Tuning a minibinder against nitrate reductase

The target is nitrate reductase from Hyphomicrobiales, possibly a single domain of it.

Target sequence: MLRGLFAKRAGIPDPDRVAAERVKALAASLLALPDGAEITVSEIVCLDPACPGTETVILVMPKGGKTRAAKVAAPAAEVGEPELRSALVEAGFGVGA

Starting minibinder: GLKEILERVKESFLLYIEIILEKIGDKKVAKEIEKKIDEFIEKNDSIKILKRVAQALEIFLEKKKYKFDFTNFLDEVISLFIKSSQ

A model of the two together, with the target as the first chain:
Amino acid sequence: MLRGLFAKRAGIPDPDRVAAERVKALAASLLALPDGAEITVSEIVCLDPACPGTETVILVMPKGGKTRAAKVAAPAAEVGEPELRSALVEAGFGVGA
Amino acid sequence: GLKEILERVKESFLLYIEIILEKIGDKKVAKEIEKKIDEFIEKNDSIKILKRVAQALEIFLEKKKYKFDFTNFLDEVISLFIKSSQ
């Protein structure tokens, strides 16, 4: 409990925010989005022991275009390039090599 | 303008709701919720209404053993679209 409080007061980045920003940056690097496009990364957590786990949802919001979502069945900290690339393709995006 | 921002926020919110409702597993309940949200949002053109719906969904999802902060999500999306419209 006190450990997280000290980290915030000391200006140490929140690990959950760091993971989300990393996935956001990775998605931006894989997508050739026009200026003004925005990306959000969120986690949905199942607390039921029968389906424990986290899914990462990436919303891609192009300026003047349709918002689309990519989903990875993993916590943001565990999302790598192969998983993200696959999810973006499934969501209908063209991705770079 | 403000109307374009609100439309983009509604679009993003409804898409996220669709994703989460897929996970609930009770398709009858999920479809009823989706229909009610869509009707309510279509008839109302207000960020205040979206936030009220988000709070209700947050409570409902906790009963289904899912955790997601819809209020924080909406605030982030609204901020991003306002910023990008300037």

All structures here are models, so read every effect on binding as a prediction, not a measurement.

Would R8->W be worth keeping? No, predicted binding declines. R8, in the binder's first helix, hydrogen bonds to the target's T67 and the backbone of its P62 and G65. With tryptophan, the model finds no reliable way to dock the binder. A rigid ring probably cannot replace arginine's long reach and spread of hydrogen bond donors.

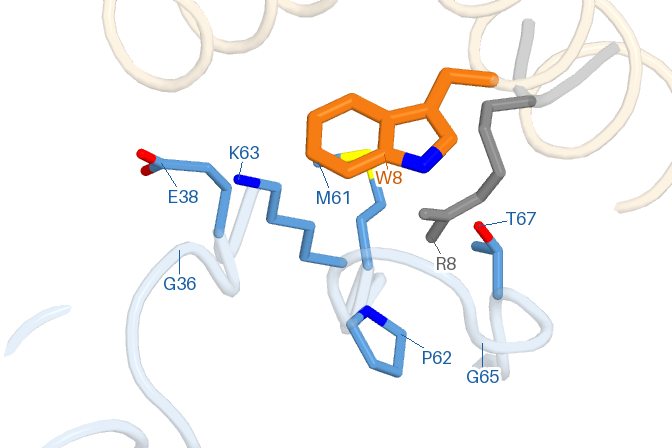
R8->W beside target M61, P62, G65 and T67, with the old side chain gray, the new one orange and the target's residues blue. These views use one predicted model apiece and draw its polar contacts as dashes; the text follows the consensus of the predictions, so the two can differ.

Could V77->L give the binder a tighter hold? No, the modeled hold stays similar. In the fourth helix, valine only grazes target T40 and M61, while the longer leucine rests against M61. Binder L15 and Y16 each lose some packing, however, which may cancel the gain.

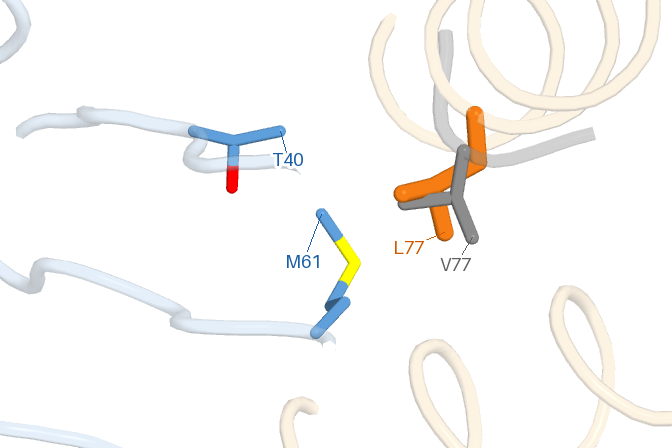
V77->L with target T40 and M61.

Is the Y66->A version a better binder than the reference, our best design so far? No, they are predicted to be on par. This loop tyrosine lies against target C46, which alanine hardly reaches, and the salt bridge from binder K23 to target E55 also disappears. The aromatic ring seems dispensable.

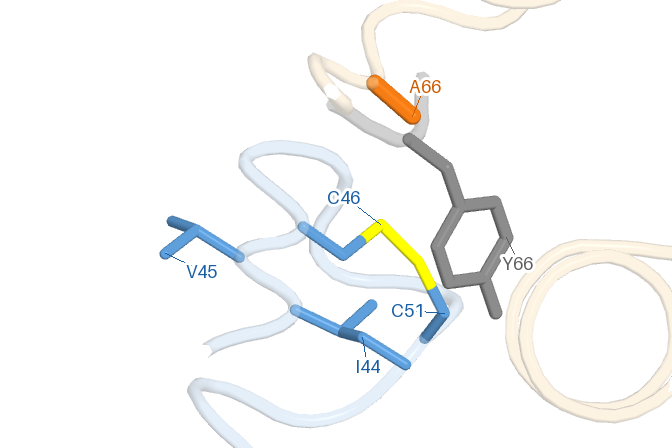
Y66->A near target I44, V45 and C46.

Is R8->P a gain-of-affinity mutation? No, it reduces predicted affinity, and the binder's placement becomes uncertain. Proline cannot donate arginine's hydrogen bonds to the target's loop, and it may also distort the helix. Since tryptophan fares poorly too, losing those bonds is the likely common cause.

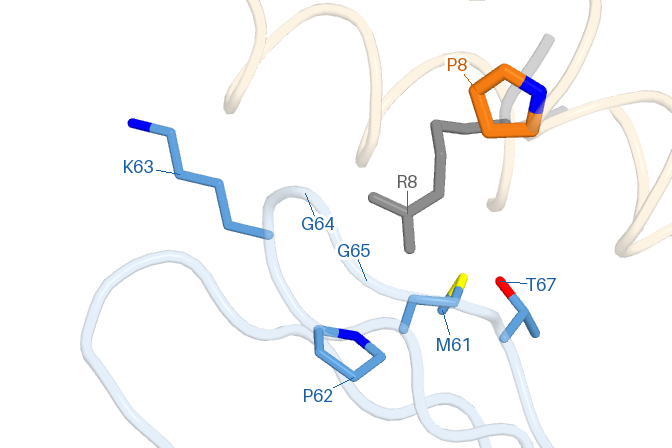
R8->P beside target P62, G65 and T67.

Is there a case for adopting K65->R? Not especially; computed binding barely changes. Binder K65 sits in a loop, pairing its backbone with that of target L47 and leaning on target D48. Arginine preserves this and adds a side-chain hydrogen bond and packing with L47, to no evident benefit.

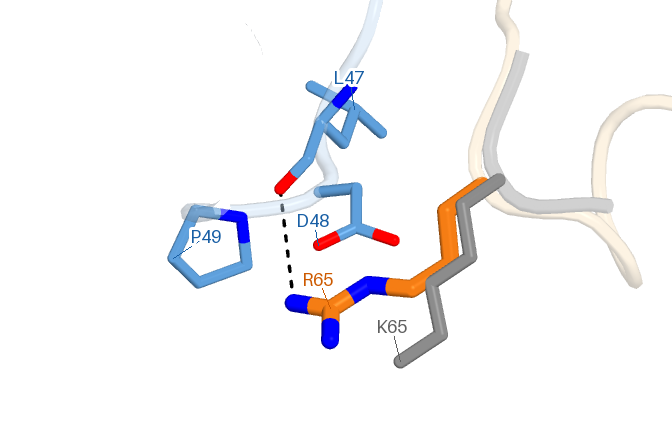
K65->R with target L47 and D48.

Could Y66->L strengthen the binder's grip? Yes, the predicted grip is tighter, and this design becomes the reference. Leucine lies against target C46 just as tyrosine does, so the contacts alone don't explain the gain. Perhaps a medium-sized hydrophobic side chain fits more comfortably than a ring, while supplying packing that alanine lacks.

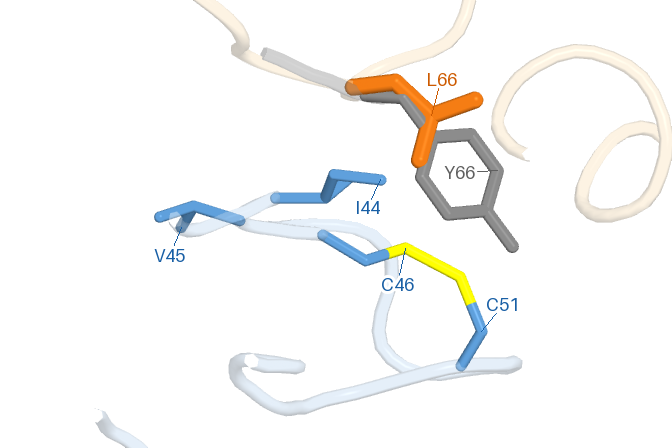
Y66->L near target I44, V45 and C46.

Does K67->R make a better binder than the new reference? No, the two are level in the model. Both lysine and arginine at this binder loop position form a backbone hydrogen bond with target V45 and touch target L47. The swap conserves the charge and every contact the residue makes.

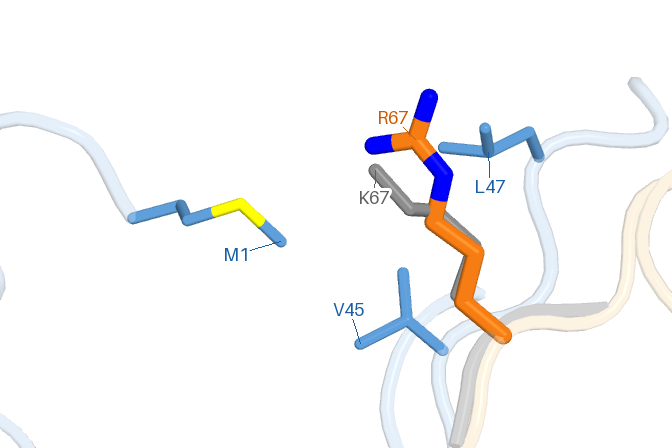
K67->R with target V45 and L47.

Does E11->D raise affinity? No, predicted affinity is essentially unchanged. From the first helix, E11 hydrogen bonds to both the backbone and side chain of target T67. Aspartate, one carbon shorter, keeps no lasting contact. Meanwhile binder R8 leaves target G65 and picks up G36, M61 and K63, which may compensate.

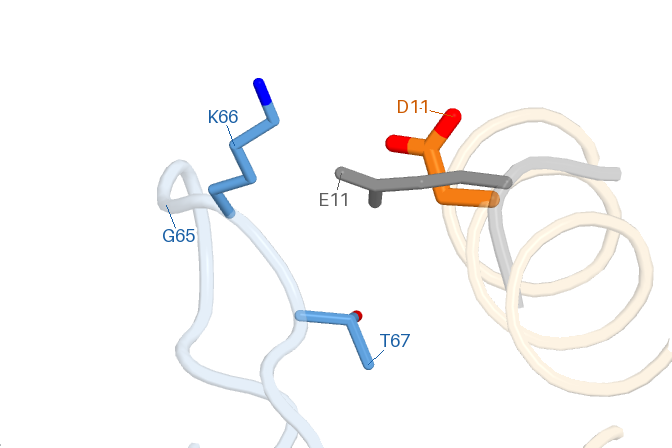
E11->D beside target G65, K66 and T67.

Would K65->N earn its place? Not really; expected binding hardly moves. Asparagine retains lysine's backbone bond to target L47 and its packing against L47 and D48. With lysine, arginine and asparagine performing alike, the backbone probably matters more here than charge, despite the acidic neighbor.

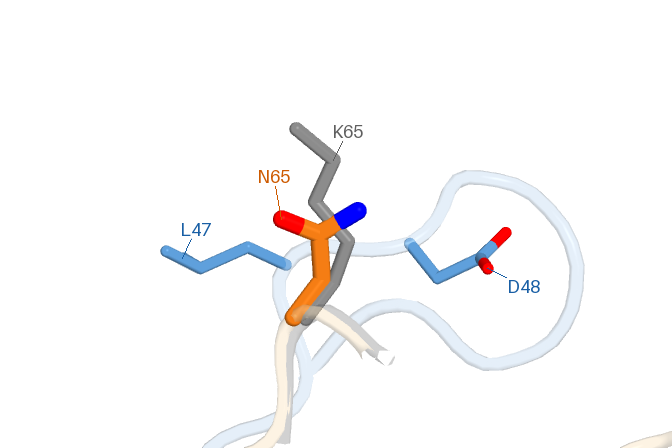
K65->N with target L47 and D48.

Might F68->V fasten the binder more firmly? Yes, the modeled hold is tighter, and the reference now carries F68->V alongside Y66->L. In the binder's loop, phenylalanine covers target S42 and I44, whereas valine touches only I44. Across the interface, binder S12 regains a hydrogen bond to target T67 that it had in the starting design. The smaller side chain may let the binder settle better against the target's strand.

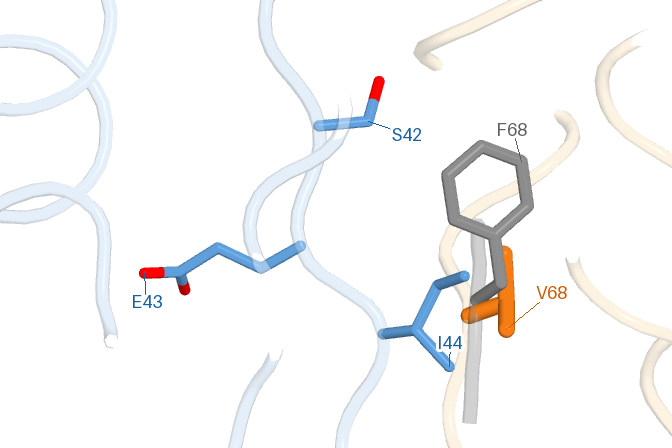
F68->V with target S42, E43 and I44.

With valine now next door, does K67->R outperform the reference? No, they are again predicted to be on par. The backbone bond to target V45 survives, while the contact with target L47 goes. That side-chain contact apparently contributes little.

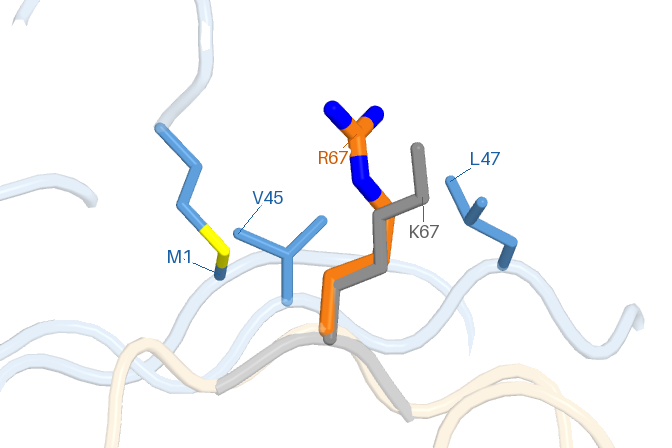
K67->R in the F68->V background, with target V45 and L47.

Is I20->Q an affinity-raising mutation? No, predicted affinity falls sharply. I20, in the first helix, presses against target I44, and with glutamine the model cannot settle on a bound arrangement. A polar amide is a poor partner for an isoleucine, since burying it sacrifices hydrogen bonds to water. This hydrophobic pairing looks like an anchor.

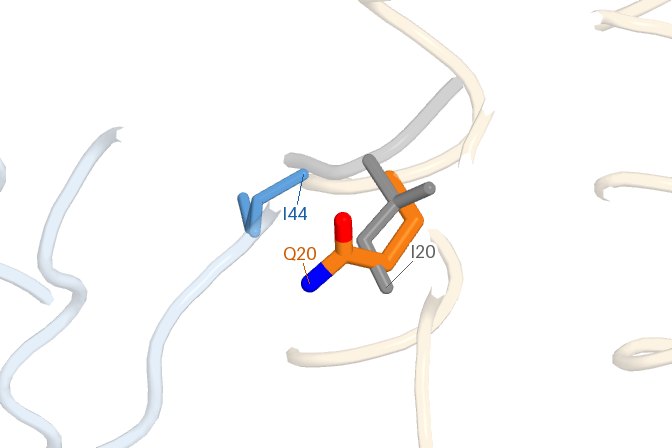
I20->Q facing target I44.

Should S12->A be kept for binding's sake? There is little reason to, as predicted binding stays about the same. This first-helix serine hydrogen bonds to target T67, while alanine merely brushes target L59 and M61. The bond seems optional, which also makes it a doubtful explanation for the gain from F68->V.

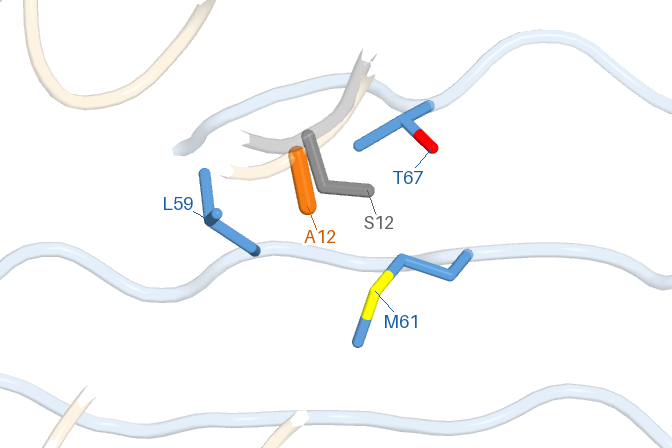
S12->A among target L59, M61 and T67.

Could E76->L tighten the hold? No, the computed hold is similar. E76, in the fourth helix, touches target T40 and forms a salt bridge with target K24, but also sits near the like-charged target E21. Leucine removes both attraction and repulsion, and nestles against target E38, T40 and M61. Elsewhere, binder R8 shifts as it did with E11->D, and E11 loses part of its contact with target T67. These changes appear to balance.

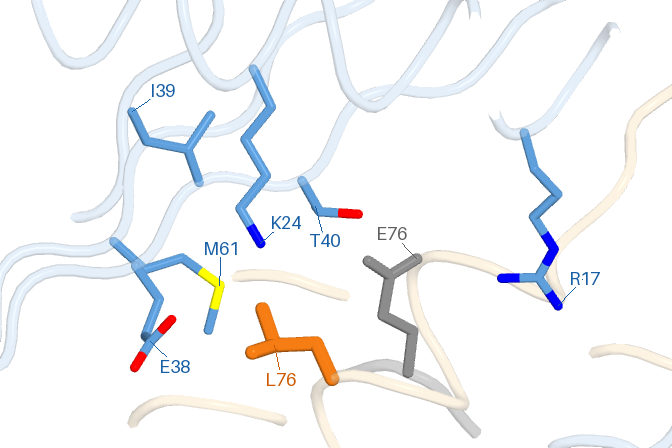
E76->L with target K24, E38, T40 and M61.

Is the L15->T version a better binder than the reference? Yes, it is predicted to be better, and it takes over as the reference. In the first helix, leucine contacts target T67 and R68, while the smaller threonine keeps only T67. Binder R8 moves from target P62 and G65 to hydrogen bond with the backbone of G36 and M61 and lie along K63, and S12 loses its bond to T67. Less bulk may let the helix seat better. Similar R8 shifts brought no gain in earlier rounds, so that move is unlikely to be the whole reason.

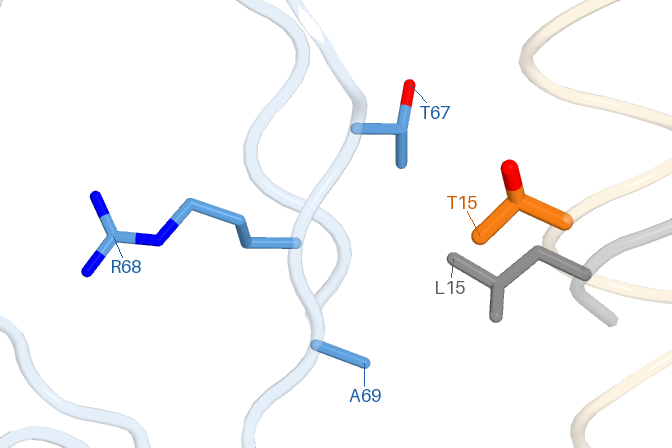
L15->T beside target T67, R68 and A69.

Does E22->D bring a gain in affinity? No, predicted affinity holds level. E22 reaches from the first helix to form a salt bridge with target K71, and the shorter aspartate makes no persistent contact. The bridge probably adds little, as is common for charge pairs exposed to water.

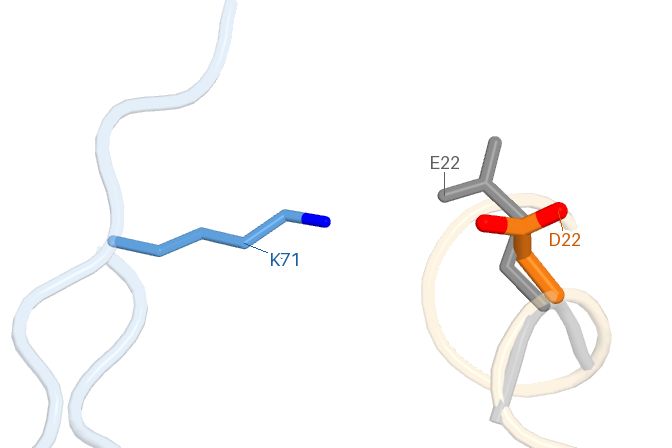
E22->D with target K71.

The best design overall carries L15->T, Y66->L and F68->V. It is predicted to bind far better than the starting minibinder, and its interface is modeled with confidence.

Final minibinder: GLKEILERVKESFLTYIEIILEKIGDKKVAKEIEKKIDEFIEKNDSIKILKRVAQALEIFLEKKKLKVDFTNFLDEVISLFIKSSQ

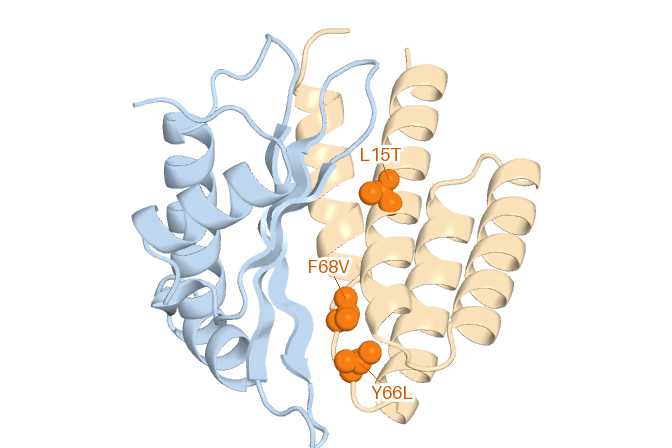
The final complex, with the target pale blue, the binder pale orange and the side chains that differ from the start as orange spheres.

So what does this target want? The predictions favor a hydrophobic face against its strands, with binder I20 on target I44 as the clearest requirement. Around it, binder Y16 and I19 cover target V57, and F73, V77 and F81 cover target L59 and M61, though of these only V77 was varied. They also favor arginine at binder position 8, where it can donate hydrogen bonds to the target's backbone around M61.

In the binder's loop, positions 65 and 67 pair with the backbone of target L47 and V45 and tolerate the polar side chains tried. Positions 66 and 68 do best in the models with modest aliphatic residues, leucine and valine, and position 15 with the compact threonine. The hydrogen bonds of binder E11 and S12 and the salt bridges of E22 and E76 each look expendable. The predictions argue against a polar residue such as glutamine at position 20, tryptophan or proline at position 8, and adding bulk merely to make more contact.